Tuning a nanobody against a Bacillales peptidyl-tRNA hydrolase

The starting design is a 125-residue nanobody aimed at a peptidyl-tRNA hydrolase from Bacillales. Every structure here is computed, and every effect on binding comes from a calculation rather than an experiment.

Target sequence: MDIKQYLLVNKEVELSPGKLAVQTAHTAARFERAVAKGIYPPLFSTDSYEAWVSGEEKKIAVRASQKQMEKLEAEGWICVRDNGHTEVEAGTLTVVISPPLSPEELPGWLKRLQLYK

Starting nanobody: EVQLLESGGGLVQPGGSLRLSCAASGRTDSIHIMGWFRQAPGKGREFVATIRWSDGTTYYGDSVKGRFTISRDNSKNTAYLQMNSLRAEDTAVYYCAAFVLKRLPGGEYDMEYYWGQGTQVTVSS

The two are predicted to dock like this:
């Protein structure tokens, strides 16, 4: 089974390669910490997670809009925000991460997102 | 730290209504989102409803849209979940959640999740 974890990168925010690397690493670490505590984000499947961990732990980066990522954040998907241009507002949403998803578990909207290079 | 005080819940018949409350205390100035998730026996925790603290934008799970309404009172740091037209499938432990942004030394933000102790909602004849 081709199970992948999706990294949704905000296509409306310009990130340097170094910042993107740190943001994706931080988001992936938070996902694993949540699972270890028994806190599962939407679409999480124990079977898919165990199969994915026992294999190659494949990840794919895709491009997502700000509005879509804010919806996912509000639904409890694991995410990271970077420091924005305003000190009094929440930082900029940069990365949202999915659980590992099989082809059958992959939502149509996520399947249609453009690859991040 | 953030502490969440939940109230409401109980036993109701199908078609009935309940109102849940969740009051946040402690370091509440960084609350980004508040809301409810639920967990039925043998299932994972399911998204129910959340509200963005800054502007009141609401989000609902497909299974509850049109029946549940989330609202807030910023002066009391309290969220409310009005649950109408309850069904047997709504039976679960409802957990209040607060999503809090924590600024890290490198300038990025981490999302911290705080959870209440859970409130049983049972919909049964």
């Amino acid at each position: 089974m081709d199970i992948k974890q999706y990294l949704l990168v905000n296509k409306e925010v310009e990130l340097s390669p170094g910042k993107l690397a740190v943001q994706t690493a931080h988001t992936a670490a938070r996902f694993e910490r949540a699972v270890a505590k028994g806190i599962y984000p939407p679409l999480f499947s124990t079977d898919s997670y165990e199969a994915w961990v026992s294999g190659e732990e494949k990840k794919i980066a895709v491009r997502a809009s700000q509005k879509q990522m804010e919806k996912l954040e509000a639904e409890g998907w694991i995410c990271v925000r970077d420091n924005g241009h305003t000190e009094v507002e929440a930082g900029t949403l940069t990365v949202v991460i999915s659980p590992p998803l099989s082809p059958e578990e992959l939502p149509g909207w996520l399947k249609r997102l453009q690859l991040y290079k | 730290e953030v502490q969440l005080l939940e109230s409401g819940g109980g036993l109701v018949q199908p078609g009935g209504s309940l109102r849940l409350s969740c009051a946040a205390s402690g370091r509440t100035d960084s609350i980004h989102i508040m809301g409810w998730f639920r967990q039925a026996p043998g299932k994972g925790r399911e998204f129910v409803a959340t509200i963005r603290w800054s502007d009141g934008t609401t989000y609902y799970g497909d299974s509850v849209k049109g029946r549940f309404t989330i609202s807030r009172d910023n002066s009391k740091n309290t969220a409310y979940l009005q649950m109408n037209s309850l069904r047997a499938e709504d039976t679960a432990v409802y957990y209040c959640a607060a999503f809090v942004l924590k600024r890290l030394p490198g300038g990025e933000y981490d999302m911290e999740y705080y959870w209440g102790q859970g409130t049983q909602v049972t919909v049964s004849s």

Numbering runs sequentially along each chain, not by an antibody scheme. The nanobody's CDR1, CDR2 and framework gather around a target helix spanning Glu70 to Glu75, where CDR2's Arg52 forms a salt bridge with Glu70. CDR3 lies across the following loop and strand, pairing the backbone of its Tyr109 with target Arg81, while its Asp110 forms a salt bridge with target Arg30. Each candidate mutates the nanobody and is compared with the baseline, the best design so far.

1. Let's talk about F99V. It is predicted to hurt binding. In CDR3, Phe99 rests against target Gly76, whereas valine makes no lasting contact, and the nanobody's Arg52 also loses its salt bridge. Glycine leaves the backbone exposed for a ring to cover, and valine is probably too short to reach it. The baseline stays.

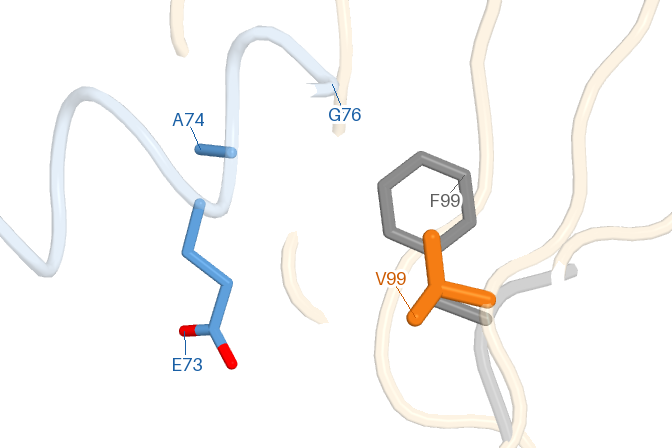
F99V near target Glu73, Ala74 and Gly76, with the old side chain gray, the new one orange and target residues blue. Dashes in these pictures mark polar contacts in a single prediction; some don't hold up in repeat predictions, and the text doesn't count them.

2. The candidate with H32I and Y113F gives a predicted affinity gain. In CDR1, His32 hydrogen-bonds to target Glu73, which isoleucine only grazes. In CDR3, removing the hydroxyl shifts the ring at 113 from target Ile78 to Gly76. The nanobody's Arg52 moves its salt bridge from Glu70 to Glu73 and hydrogen-bonds to the Glu70 backbone, though it now lies near the like-charged target Arg81. This comparison cannot divide the credit, and both mutations enter the baseline.

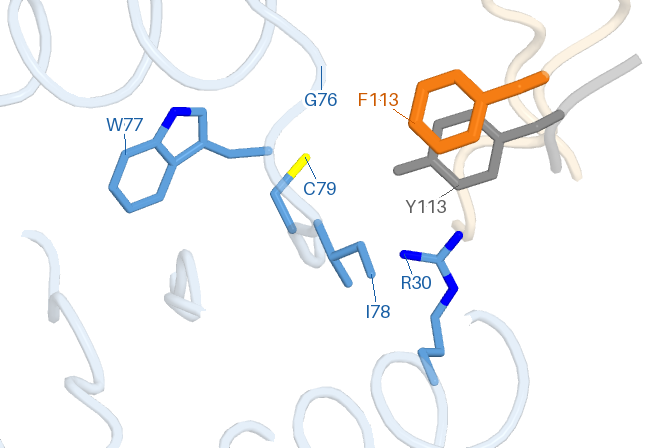
Y113F with target Arg30, Gly76, Trp77, Ile78 and Cys79.

3. L101G is strongly unfavorable for predicted binding. CDR3's Leu101 packs against Arg81 on the target strand, and glycine has no side chain to do so. The nanobody's Thr50 and Phe99 also stop packing on target Ala74. Lost packing and a floppier loop are plausible causes, and Leu101 is kept.

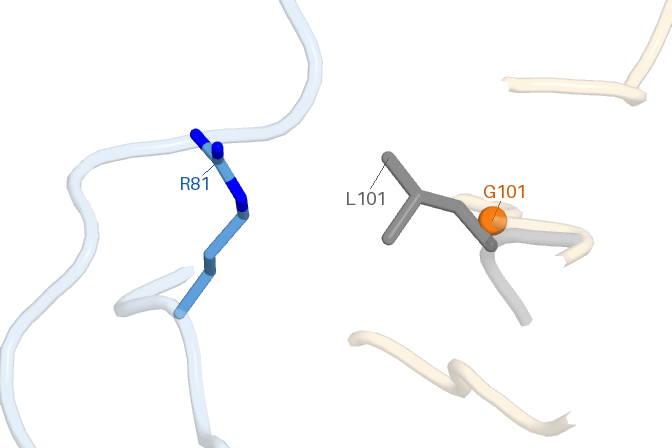
L101G beside target Arg81.

4. Now consider F99H. It weakens predicted binding. Phenylalanine covers target Ala74 and Gly76 in this baseline, and histidine trades that for a hydrogen bond to the backbone of target Glu73. The nanobody's Asp110 also loses a hydrogen bond to target His26. The new polar contact apparently does not repay the lost packing, so Phe99 remains.

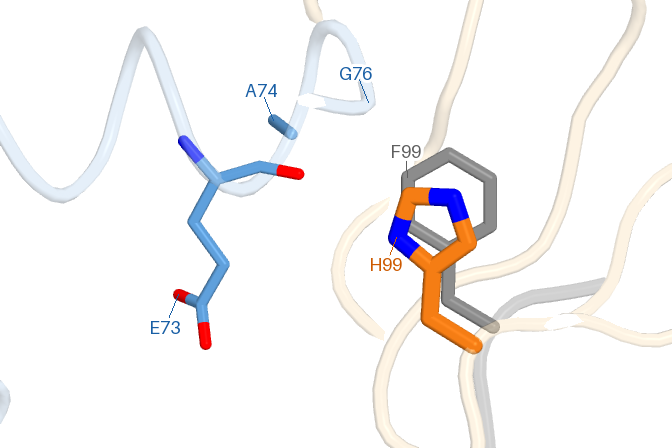
F99H with target Glu73, Ala74 and Gly76.

5. Candidate L101F brings a large predicted affinity loss. Phenylalanine still packs on target Arg81 and adds Ala90, but the nanobody's Phe99 comes off target Ala74 and its Phe113 off Gly76. The bulkier ring may displace the rest of CDR3. With glycine also faring poorly, this position seems to need a particular size, and leucine stays.

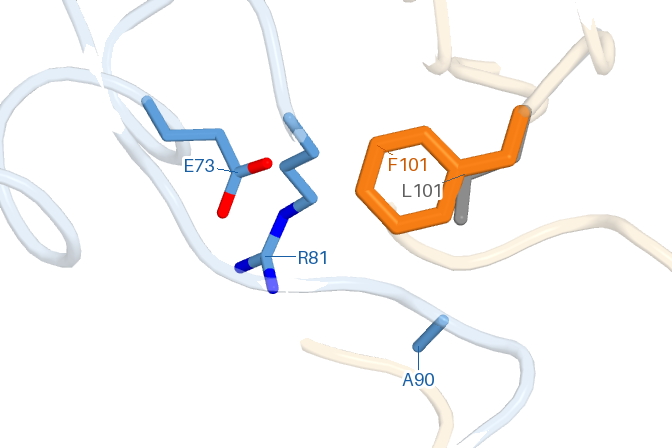
L101F among target Glu73, Arg81 and Ala90.

6. Together, Y59S and Y109W are very unfavorable for predicted binding. In the baseline, CDR2's Tyr59 packs on target Lys71 and Ala74, while CDR3's Tyr109 pairs with the Arg81 backbone and packs on Arg81, Asn83 and Gly91. The candidate has no reliable docking arrangement, so its contacts cannot be read. Shrinking one tyrosine, enlarging the other or both could be responsible, and neither mutation is kept.

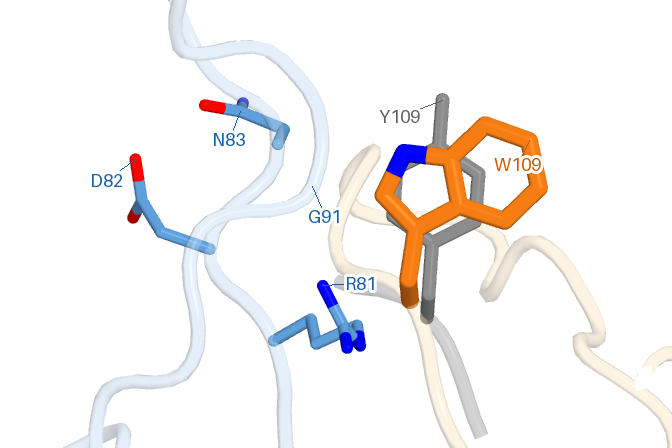
Y109W with target Arg81, Asp82, Asn83 and Gly91.

7. Let's look at M111N. It is predicted to help binding. CDR3's Met111 packs on target Glu73 and hydrogen-bonds through its backbone to Arg30. Asparagine keeps that bond, adds another to Arg30, bonds to the backbones of target Trp77 and Cys79, and packs on Cys79. Its short amide can both donate and accept hydrogen bonds, which likely suits this exposed strand edge. The nanobody's Ile32 now packs on Glu73, and Asn111 joins the baseline.

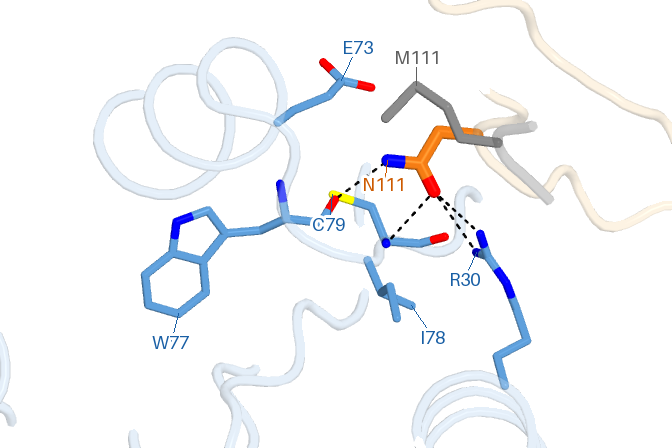
M111N with target Arg30, Glu73, Trp77, Ile78 and Cys79.

8. Combining F99H and G106E leads to a predicted affinity loss. His99 bonds to and packs on target Glu73, giving up phenylalanine's hold on Ala74 and Gly76. Also in CDR3, Glu106 merely brushes target His85, where glycine has no lasting contact. The nanobody's Asn111 loses its bond to target Trp77. The result echoes F99H alone, but the effect of G106E is not isolated. Both are dropped.

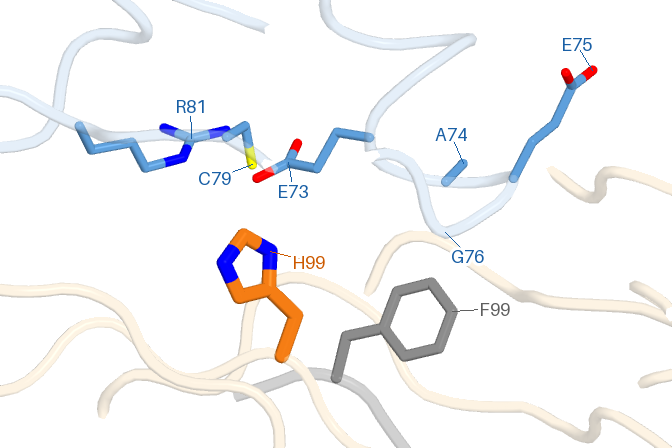
F99H with target Glu73, Ala74, Glu75, Gly76, Cys79 and Arg81.

9. E108F is about neutral for predicted binding. CDR3's Glu108 packs on target Val80, and phenylalanine extends that contact to Val22, Gln23 and His26. The contacts do not explain why the broader packing brings no clear gain. The baseline keeps Glu108.

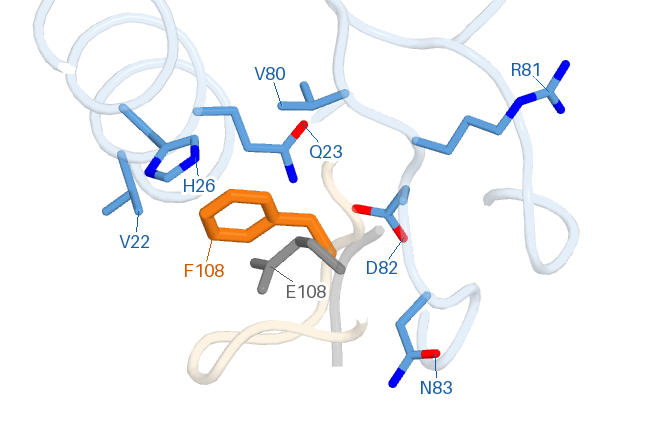
E108F with target Val22, Gln23, His26, Val80, Arg81, Asp82 and Asn83.

10. Take T50E with L104T. The pair is predicted to hurt binding badly. In the baseline, CDR2's Thr50 hydrogen-bonds to the backbone of target Ala74, and CDR3's Leu104 packs on target His26. No trustworthy pose emerges for the candidate. A glutamate could be repelled by the acidic helix, and threonine offers less nonpolar surface than leucine, but the two effects cannot be separated. Neither mutation carries forward.

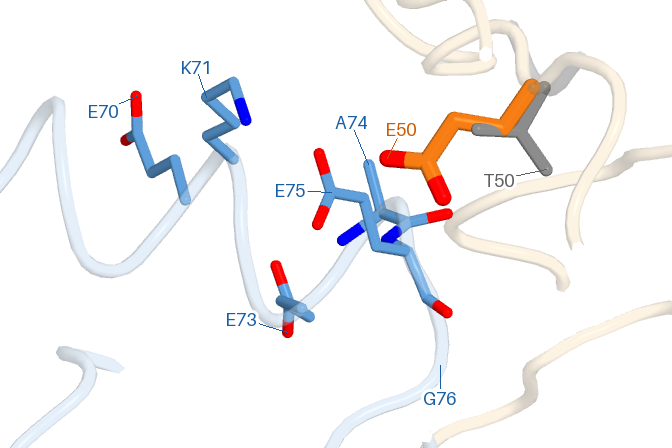
T50E laid onto the baseline's pose, with target Glu70, Lys71, Glu73, Ala74, Glu75 and Gly76.

11. Candidate R52F shows a steep predicted affinity loss. Arg52 ties CDR2 to the target helix through its salt bridge with Glu73 and its hydrogen bond to the Glu70 backbone. Phenylalanine can make neither, and the model finds no convincing placement for the nanobody. Those bonds seem to outweigh any repulsion from target Arg81, so Arg52 stays.

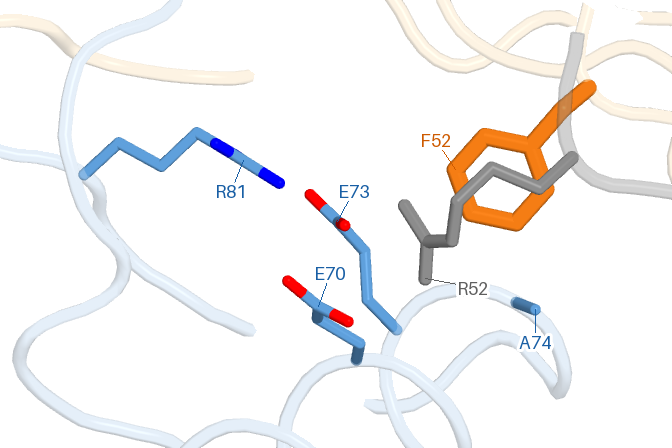
R52F with target Glu70, Glu73, Ala74 and Arg81.

12. R52K is unfavorable for predicted binding. Lysine keeps the positive charge but only skims target Glu70, reproducing neither of arginine's bonds. Charge alone appears insufficient: arginine's longer, forked side chain can probably engage both partners at once. The baseline is unchanged.

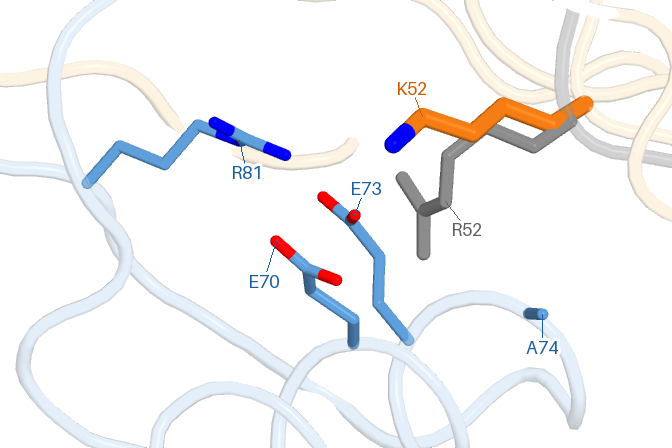
R52K with target Glu70, Glu73, Ala74 and Arg81.

13. Let's turn to R52P. It sharply weakens predicted binding. Proline has no sustained target contact, so arginine's bonds to Glu70 and Glu73 vanish, and its rigid ring may also distort CDR2. New framework contacts, from Phe37 to target Glu75 and Gly76 and from Arg45 to target Tyr40, do not compensate. Arginine is retained.

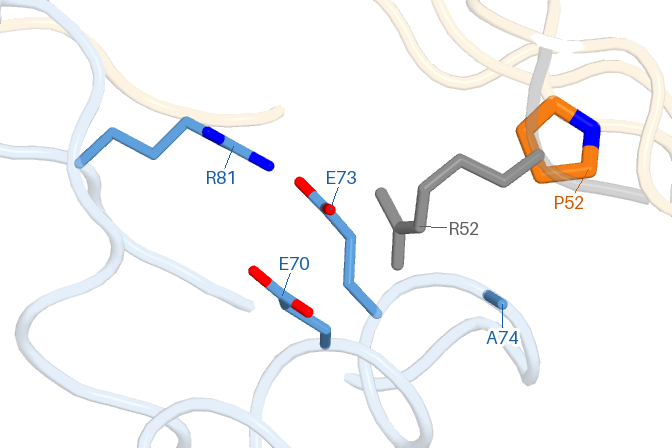
R52P with target Glu70, Glu73, Ala74 and Arg81.

14. Candidate F113Y yields a large predicted affinity loss. Restoring the original tyrosine leaves the ring scarcely touching target Gly76. The nanobody's Phe99 also leaves target Ala74, and its Asn111 loses a bond to target Arg30. The hydroxyl seems hard to accommodate here, which suggests that Y113F contributes to the gain in candidate 2, although the background now includes Asn111. Phe113 stays.

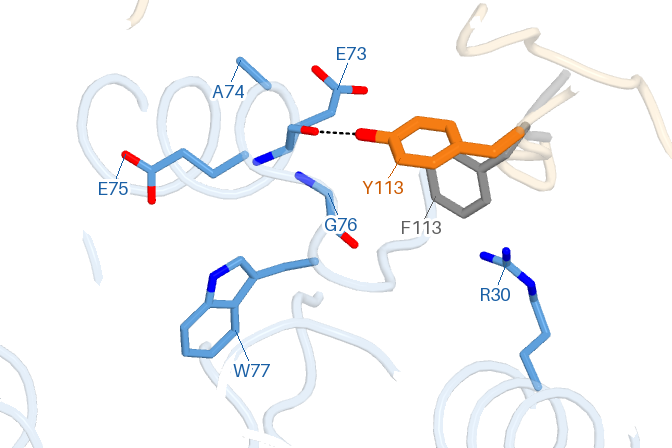
F113Y with target Arg30, Glu73, Ala74, Glu75, Gly76 and Trp77.

15. I33T is highly unfavorable for predicted binding. CDR1's Ile33 packs on target Glu73 and Ala74, while the smaller, more polar threonine holds no contact. The nanobody's Arg52 loses both its bonds to the helix too, so isoleucine may help position that arginine as well as cover the target. Ile33 is kept.

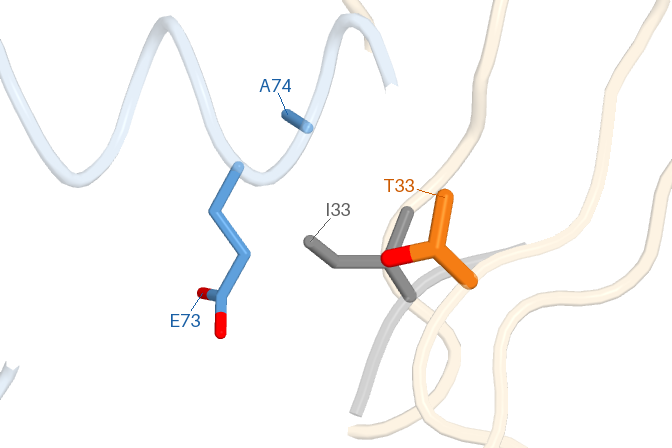
I33T beside target Glu73 and Ala74.

16. Let's talk about R52W. It is predicted to hurt binding severely. Tryptophan is bulky and uncharged, so it cannot replace arginine's salt bridge to target Glu73, and no dependable pose results. As with phenylalanine, an aromatic ring seems a poor match for this acidic patch. The baseline stands.

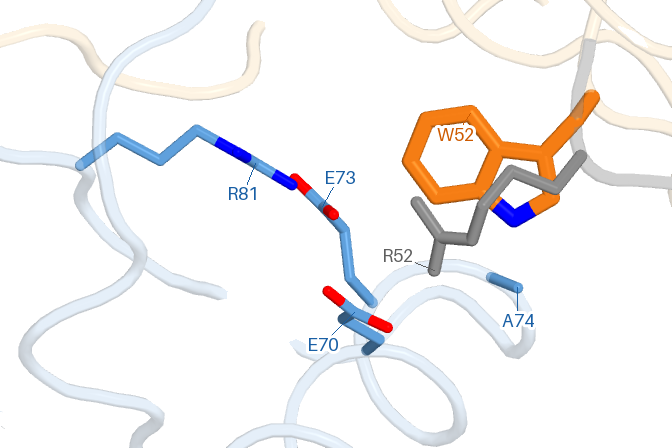
R52W with target Glu70, Glu73, Ala74 and Arg81.

17. Candidate F99W gives a predicted affinity gain. Tryptophan gives up phenylalanine's contact with target Ala74 but stays on Gly76, reaches Pro41 and hydrogen-bonds to the Glu73 backbone. The nanobody's Phe37 and Phe113 also pack on Pro41, while its Ile33 comes off Glu73. Histidine makes a similar bond in candidate 4 without a gain, so the advantage probably lies in combining that bond with broad packing. Trp99 enters the baseline.

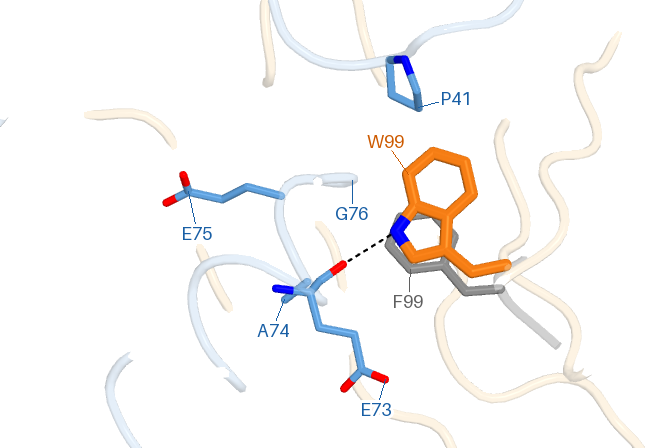
F99W with target Pro41, Glu73, Ala74, Glu75 and Gly76.

The best design overall is candidate 17, carrying H32I, F99W, M111N and Y113F. Its interface is modelled with confidence, and its predicted binding is far better than that of the starting design.

Final nanobody: EVQLLESGGGLVQPGGSLRLSCAASGRTDSIIIMGWFRQAPGKGREFVATIRWSDGTTYYGDSVKGRFTISRDNSKNTAYLQMNSLRAEDTAVYYCAAWVLKRLPGGEYDNEFYWGQGTQVTVSS

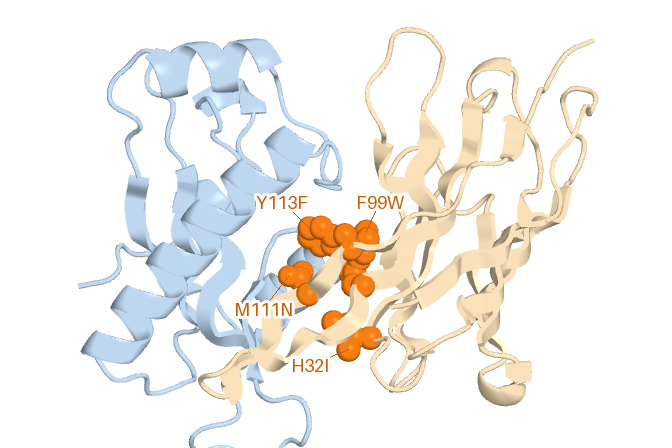
The whole final complex, with the target pale blue, the nanobody pale orange and side chains that differ from the start as orange spheres.

Against the target's acidic helix, the predictions favor arginine at nanobody position 52, bonding to Glu70 and Glu73, with isoleucine at 33 covering Ala74. Over target Gly76 and Pro41, they favor aromatic rings: tryptophan at 99 and a hydroxyl-free phenylalanine at 113. Along the target strand, they favor a small amide at 111, bonding to Arg30 and the Trp77 and Cys79 backbones, and a medium-sized leucine at 101. The nanobody's Ile32, Thr50, Tyr59, Leu104, Tyr109 and Asp110 also contact the target, though none is tested alone.

The predictions argue against replacing Arg52, even with lysine, and against valine or histidine at 99, threonine at 33, glycine or phenylalanine at 101, and tyrosine at 113. Extra contact is not enough in itself, as phenylalanine at 108 shows. The mutations favored here tend to fit their own patch while leaving neighboring bonds and packing largely in place.